# Mutations in a nanobody against a Moraxellaceae META domain protein

The starting design is a nanobody (VHH) modelled against a helical stretch and nearby loops of its target, a META domain-containing protein from Moraxellaceae. All structures and binding outcomes here are computed, and none has been checked by experiment.

Target sequence: MKHYWVWMLLPFCLWSCSTERTLTVKKPIPSAVPPVKARVMQVGEPTTTSEIKVYGYIPDSFENSAWQFMQVNGHRLATGDLAPVIRFTYGQLSGTTGCNVYNARYHRDGLWLNVFALKMGIQPCDSLLEQQMLIHTAISQVRSVRIIQSNNYLALLDANNKLLAELKPVKVKEGS

Starting nanobody: EVQLVESGGGLVQAGGSLRLSCVASGITIKGRWMAWYRQPPGNERDWVATIAREKTIYADSVKGRFTVSRDNAKNTLYLQMNSLEPEDTATYYCWDYEYDIWGQGTLVTVSS

Co-folded model of the target and the binder:
Amino acid sequence: MKHYWVWMLLPFCLWSCSTERTLTVKKPIPSAVPPVKARVMQVGEPTTTSEIKVYGYIPDSFENSAWQFMQVNGHRLATGDLAPVIRFTYGQLSGTTGCNVYNARYHRDGLWLNVFALKMGIQPCDSLLEQQMLIHTAISQVRSVRIIQSNNYLALLDANNKLLAELKPVKVKEGS
Amino acid sequence: EVQLVESGGGLVQAGGSLRLSCVASGITIKGRWMAWYRQPPGNERDWVATIAREKTIYADSVKGRFTVSRDNAKNTLYLQMNSLEPEDTATYYCWDYEYDIWGQGTLVTVSS
């Protein structure tokens, strides 16, 4: 049970809808400048070459965008026909784990992302079972999003601003 | 009618070990996609570990210290917690994906 969905009805109603936007409660979003070392990428290393991510703005086109998961929780994911993908469409999200399809709803307020009503298929996944489990953990834990300036990848972060996943943009076919 | 009941929580000193149990009724846990979550005092519920069939995955903060397993004969999911740290203090919940059902939780307190 994702109790964040119930949360949307109760806490915000108690403080009125406008309170959500003026509630600067400890949502100090780091500026796009502060680096985030991506421990999960396992750069090989040394303290002398840390991976630093500089975050940029989320474009308005996010609300109609598609992305391919490249890694989750330090695990590289499949490419090609089995690549896991996610699509955001004005409050609806959907995709595939490479094995099962999934969908959910989301609300986005700036960098903050609330995902709820996640439904994911339960077909057996042979070699893709771990990938499916990882995708589920990323979607269920995400609380904010960032664009990584260096490569325009999407970063999903948890409530503690820890990196959950990195996704590359998926190009839309021409003539659409 | 599907129920998950956690037990095994308690007070333990840092460095210690504890095994949590989640007894399921109304479903057979063999092969099922299930998980452990925890809720530290005053915080959101955090993911700890997931098991489906023979595959397990762990949050970085517990990897190498915690192990999920199940006993199909007892219809019980376990979380073995070793090298416990004060930051592991939380109420631990068992969860079943298909039914989206949670247990009531069991409190683990790790003292320094």
């Amino acid at each position: 049970m994702k109790h964040y969905w119930v949360w949307m009805l109760l806490p915000f109603c108690l403080w009125s809808c406008s309170t959500e936007r003026t509630l600067t409660v400890k949502k100090p979003i780091p500026s796009a400048v502060p680096p985030v070392k991506a421990r999960v990428m396992q750069v090989g290393e040394p303290t002398t070459t840390s991976e630093i991510k500089v975050y940029g703005y989320i474009p308005d086109s996010f609300e109609n965008s598609a992305w391919q998961f490249m890694q989750v929780n330090g695990h590289r994911l499949a490419t090609g026909d089995l690549a896991p993908v996610i699509r955001f469409t004005y409050g609806q999200l959907s995709g595939t784990t490479g094995c099962n399809v999934y969908n959910a709803r989301y609300h986005r307020d700036g960098l903050w992302l609330n995902v709820f009503a996640l439904k994911m298929g339960i077909q057996p996944c042979d070699s893709l079972l771990e990938q499916q489990m990882l995708i589920h953990t990323a979607i269920s834990q995400v609380r904010s999003v960032r664009i990584i300036q260096s490569n325009n990848y999407l970063a999903l972060l948890d409530a503690n601003n820890k990196l959950l996943a990195e996704l590359k943009p998926v190009k839309v076919k021409e003539g659409s | 009618e599907v129920q998950l009941v956690e037990s095994g929580g308690g007070l333990v000193q840092a460095g210690g070990s504890l095994r949590l149990s989640c007894v399921a009724s109304g479903i057979t846990i063999k092969g099922r996609w299930m998980a452990w979550y925890r809720q530290p005092p005053g915080n959101e519920r955090d993911w700890v570990a997931t098991i489906a069939r023979e595959k397990t995955i762990y949050a970085d903060s517990v990897k190498g210290r915690f192990t999920v397993s199940r006993d199909n004969a007892k219809n019980t999911l376990y979380l073995q917690m070793n090298s416990l740290e004060p930051e592991d203090t939380a109420t631990y919940y068992c969860w079943d994906y298909e039914y989206d059902i949670w247990g009531q939780g069991t409190l683990v307190t790790v003292s320094s």

Numbering is sequential along each chain and follows no antibody scheme. The binder's Trp33, in CDR1, lies against target Met120, Gln132, Met133 and His136. From CDR2, Thr50, Ala52, Lys55 and Ile57 gather around target Met133, while Arg53 forms a salt bridge with target Asp126. In CDR3, Trp95 and Tyr97 both meet target His136. The framework contributes too: Trp47 rests on target Thr137 and Gln141, and Glu44 and Asp60 pair with target Arg143 and Lys162, respectively.

## Arg53 to Tyr and Asp100 to Lys

Mutating binder Arg53 to Tyr and Asp100 to Lys sends computed binding far below that of the start. Tyrosine cannot reproduce the salt bridge to target Asp126, and lysine reverses a CDR3 charge that has no stable target contact. The design yields no reliable pose, and either mutation could be responsible. Neither is kept.

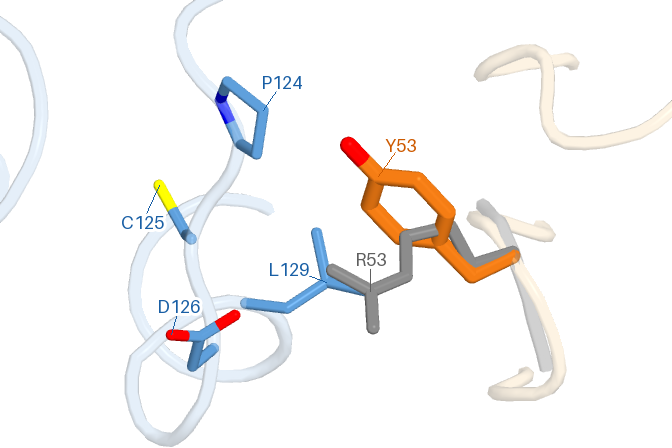
Arg53 to Tyr overlaid on the earlier pose, with the old side chain gray, the new one orange, and target residues including Asp126 and Leu129 blue. Each close-up shows one of several predicted models, with close polar atoms joined by dashes; the description keeps to bonds found in a majority of the models.

## Arg53 to Gly and Ile57 to Val

The design carrying Arg53 to Gly and Ile57 to Val ranks far lower than the start, which stays in place. Glycine removes the side chain that reaches target Asp126 and Leu129, and valine shortens the one lying on target Glu130, Met133 and Leu134. Both losses plausibly matter, but the complex is too uncertain to interpret.

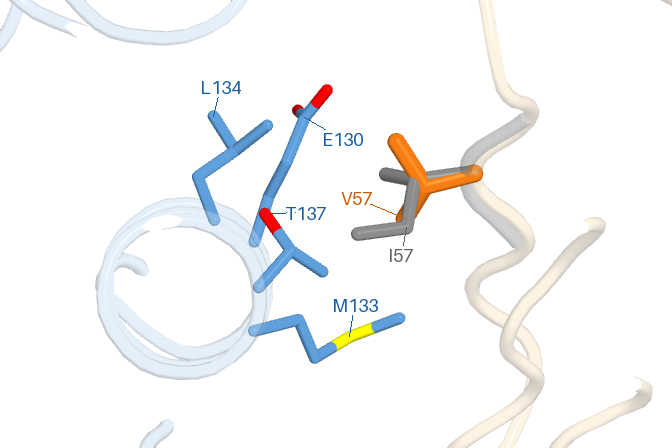
Ile57 to Val overlaid on the earlier pose, beside target Glu130, Met133 and Leu134.

## Tyr97 to Lys

Changing binder Tyr97 to Lys has a positive predicted effect. The tyrosine hydrogen-bonds to the backbone of target Met120 and contacts Met120, Ile122 and His136, whereas the lysine only grazes Met120 and His136. Losing contacts does not itself explain a gain, but the binder also moves, so removing the ring may let it settle more favorably. This becomes the best design so far.

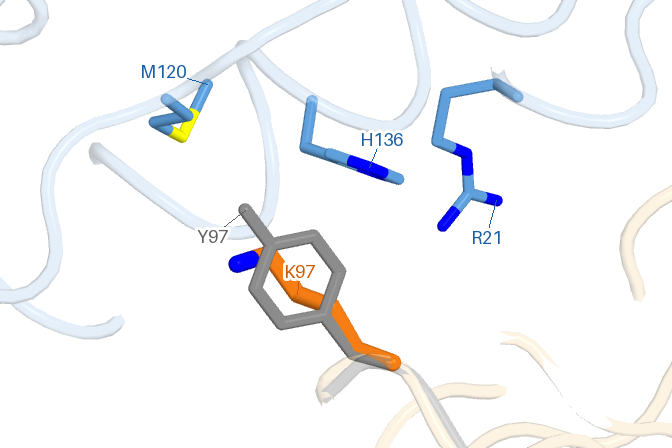
Tyr97 to Lys near target Met120 and His136, with the old binder overlaid on the new pose.

## Lys97 to Leu and Tyr99 to Gln

With Lys97 to Leu and Tyr99 to Gln, the nanobody is predicted to bind more tightly than the Lys97 design. Leucine rests against target His136, offering the ring a compact nonpolar surface, while binder position 99 has no stable contact before or after. The pose shifts, and binder Trp33, Glu44 and Lys55 gain contacts with target Ile122, Ala159 and Glu130, respectively. The contributions of the two mutations cannot be separated, and both are carried forward.

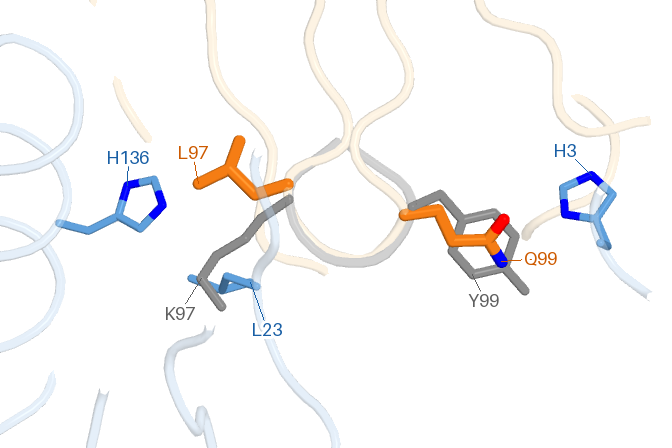
Lys97 to Leu and Tyr99 to Gln with target His3, Leu23 and His136, the old binder overlaid on the new pose.

## Leu97 to Ile

Binder Leu97 to Ile raises computed binding over the best design so far. Both isomers contact target His136, so the contacts alone do not distinguish them. Isoleucine branches closer to the backbone, and its shape may suit the site better as the pose adjusts. The design with Ile97 and Gln99 is now the best so far.

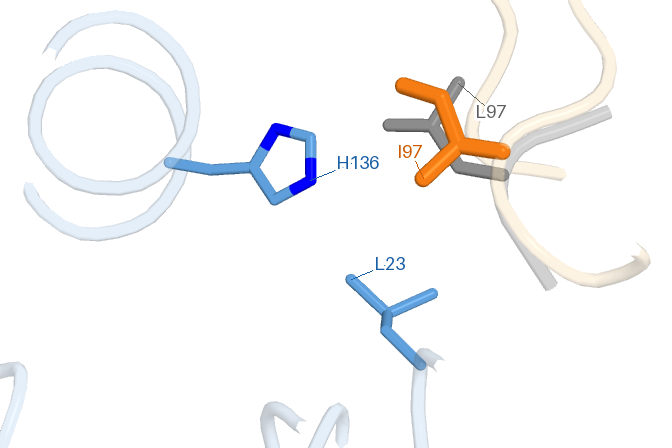
Leu97 to Ile with target Leu23 and His136.

## Trp33 to Phe and Glu98 to Asp

Together, binder Trp33 to Phe and Glu98 to Asp are predicted to be highly damaging. Tryptophan spans target Ile122, Leu129, Gln132, Met133 and His136, but the smaller phenylalanine retains only Met133 and His136. Glu98 lies against target Ile122, which the shorter aspartate scarcely reaches. The binder also moves, and its Arg53 loses the salt bridge to target Asp126. Reduced reach at either position could underlie the drop, and the pair is discarded.

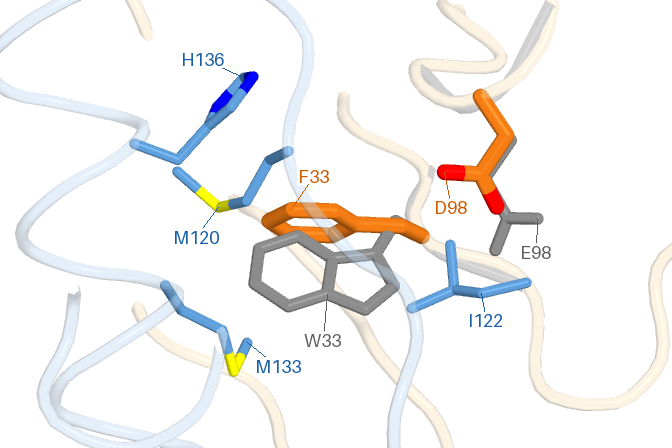
Trp33 to Phe and Glu98 to Asp near target Ile122, Met133 and His136, with the old binder overlaid on the new pose.

## Trp95 to Ile

A design with Trp95 to Ile ranks lower than the best so far and is set aside. The tryptophan leans on target His136, while isoleucine makes no lasting target contact. The broad indole ring probably bridges a distance that the smaller side chain cannot.

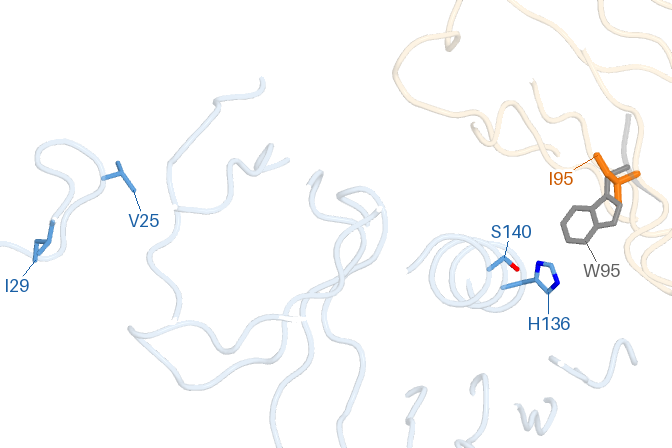
Trp95 to Ile with target His136 and Ser140.

## Arg53 to Val and Asp100 to Tyr

Combining binder Arg53 to Val with Asp100 to Tyr has a strongly negative predicted effect, so the best design so far is unchanged. Valine lacks the length and charge to pair with target Asp126, and tyrosine puts a bulky ring in place of a small acid. No dependable pose emerges to show which matters more.

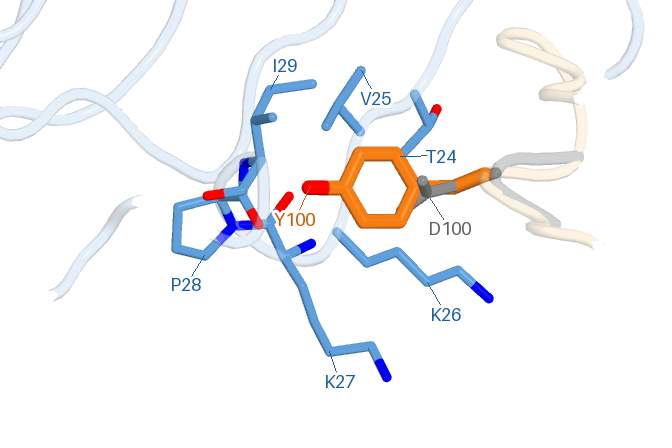
Asp100 to Tyr overlaid on the earlier pose, with target Thr24 through Ile29.

## Trp33 to Gln

When binder Trp33 is mutated to Gln, computed binding goes down sharply, and the mutation is rejected. The nanobody can no longer be placed with confidence. A flexible polar amide is presumably a poor substitute for the flat ring covering target Ile122, Leu129, Met133 and their neighbors. Here the loss traces to position 33 alone.

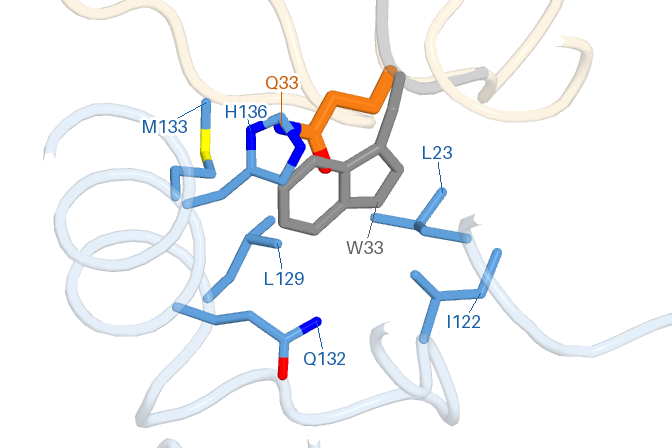
Trp33 to Gln overlaid on the earlier pose, among target Ile122, Leu129, Gln132, Met133 and His136.

## Ile57 to Tyr and Glu98 to Asp

The nanobody with Ile57 to Tyr and Glu98 to Asp is predicted to bind much more weakly than the best design so far and is dropped. Tyrosine may crowd target Glu130, Met133 and Leu134, and aspartate may fall short of target Ile122. Without a reliable pose, both explanations remain tentative.

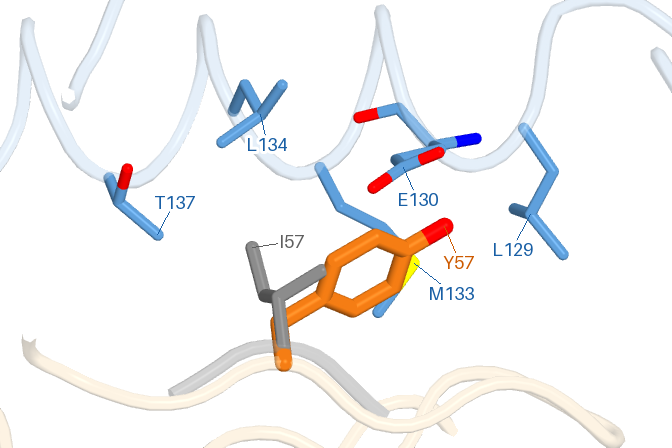
Ile57 to Tyr overlaid on the earlier pose, beside target Glu130, Met133 and Leu134.

## Asp100 to Met

On its own, binder Asp100 to Met ranks far below the best design so far and is not retained. Aspartate has no persistent target contact, and methionine merely brushes target Leu118, so the contacts leave the loss unexplained. The aspartate might support the shape of CDR3 or contribute through longer-range electrostatics.

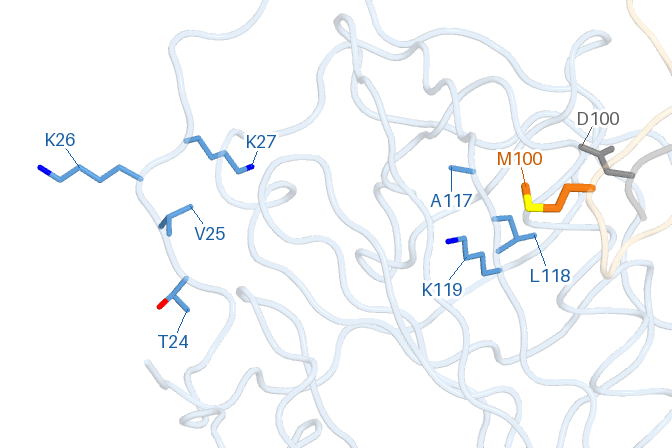
Asp100 to Met with target Lys26, Lys27, Leu118 and Lys119.

## Thr50 to Phe and Arg53 to Leu

Binder Thr50 to Phe with Arg53 to Leu is predicted to be severely damaging, and neither mutation is kept. Phenylalanine adds a large ring where threonine already meets target Met133, while leucine gives up the charge that pairs with target Asp126. Crowding, lost attraction or both may be at work, although the pose is too uncertain to tell.

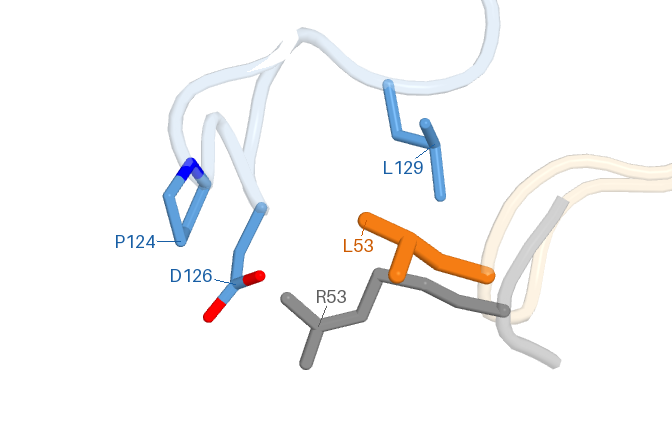
Arg53 to Leu overlaid on the earlier pose, near target Pro124, Asp126 and Leu129.

## Arg53 to Trp and Glu98 to Val

Introducing Arg53 to Trp and Glu98 to Val into the best design so far lowers computed binding. Tryptophan keeps the contact with target Leu129 but loses the salt bridge to Asp126, and valine only skims target Ile122. The retained packing may explain why this loss is milder than in the earlier Arg53 designs, though their partner mutations differ. The pair is not carried forward.

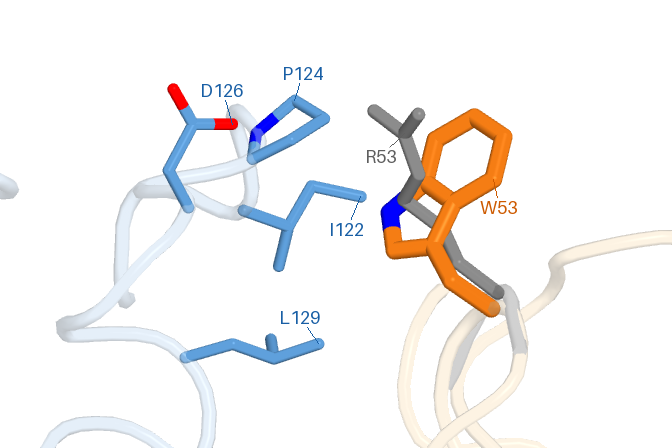
Arg53 to Trp with target Ile122, Asp126 and Leu129.

## Thr50 to Ile

For binder Thr50 to Ile, the predicted effect is large and negative, leaving the best design so far in place. Threonine sits against target Met133, whereas the isoleucine design has no trustworthy pose. Although a nonpolar residue might seem a natural partner for methionine, this site appears to need threonine's smaller size, its hydroxyl or both.

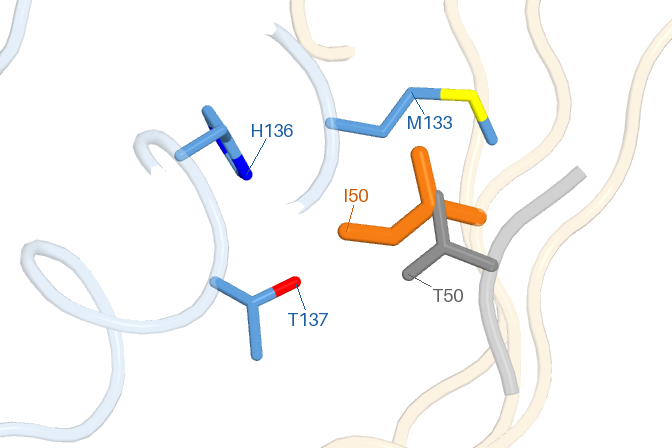
Thr50 to Ile overlaid on the earlier pose, near target Met133, His136 and Thr137.

## Ile57 to Phe

With Ile57 to Phe, the nanobody ranks much lower than the best design so far, and the mutation is discarded. Isoleucine fits against target Glu130, Met133 and Leu134, but with phenylalanine the binder's placement is unresolved. Alongside the valine and tyrosine designs, each of which carries another mutation, this suggests that shape matters here beyond hydrophobicity.

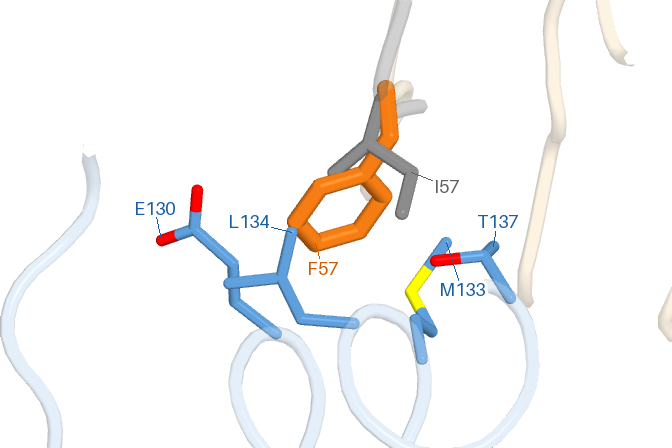
Ile57 to Phe overlaid on the earlier pose, beside target Glu130, Met133 and Leu134.

## The final design: Tyr97 to Ile and Tyr99 to Gln

The best design overall differs from the start by Tyr97 to Ile and Tyr99 to Gln, both in CDR3. It ranks far higher than the start, and its interface is predicted with confidence.

Final nanobody: EVQLVESGGGLVQAGGSLRLSCVASGITIKGRWMAWYRQPPGNERDWVATIAREKTIYADSVKGRFTVSRDNAKNTLYLQMNSLEPEDTATYYCWDIEQDIWGQGTLVTVSS

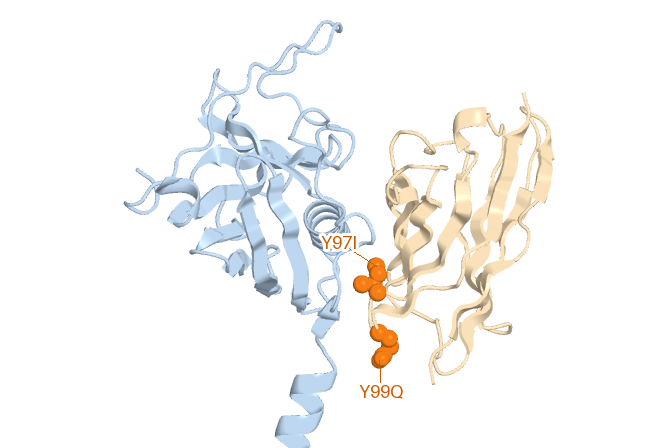
The final complex, with the target pale blue, the binder pale orange, and the Ile97 and Gln99 side chains as orange spheres.

## What the predictions favor against this target

The predictions favor a binder that covers the target helix around Met133 and His136. That coverage comes from broad tryptophan rings at binder positions 33 and 95, a small threonine at 50 and a branched isoleucine at 57, supported by Trp47, Ala52 and Lys55. At binder position 97, a compact aliphatic side chain fares best, with isoleucine ahead of leucine. Gln99 accompanies it but is never tested alone.

Toward the target loops, the favored design keeps binder Arg53 paired with target Asp126 and binder Glu98 against target Ile122, although the evidence for both comes from double mutations. The changes to avoid in the binder are shrinking Trp33 or Trp95, enlarging Thr50, placing an aromatic ring at 57 and, probably, removing the charge at 53. The predictions also favor keeping binder Asp100, even though it has no stable contact with the target.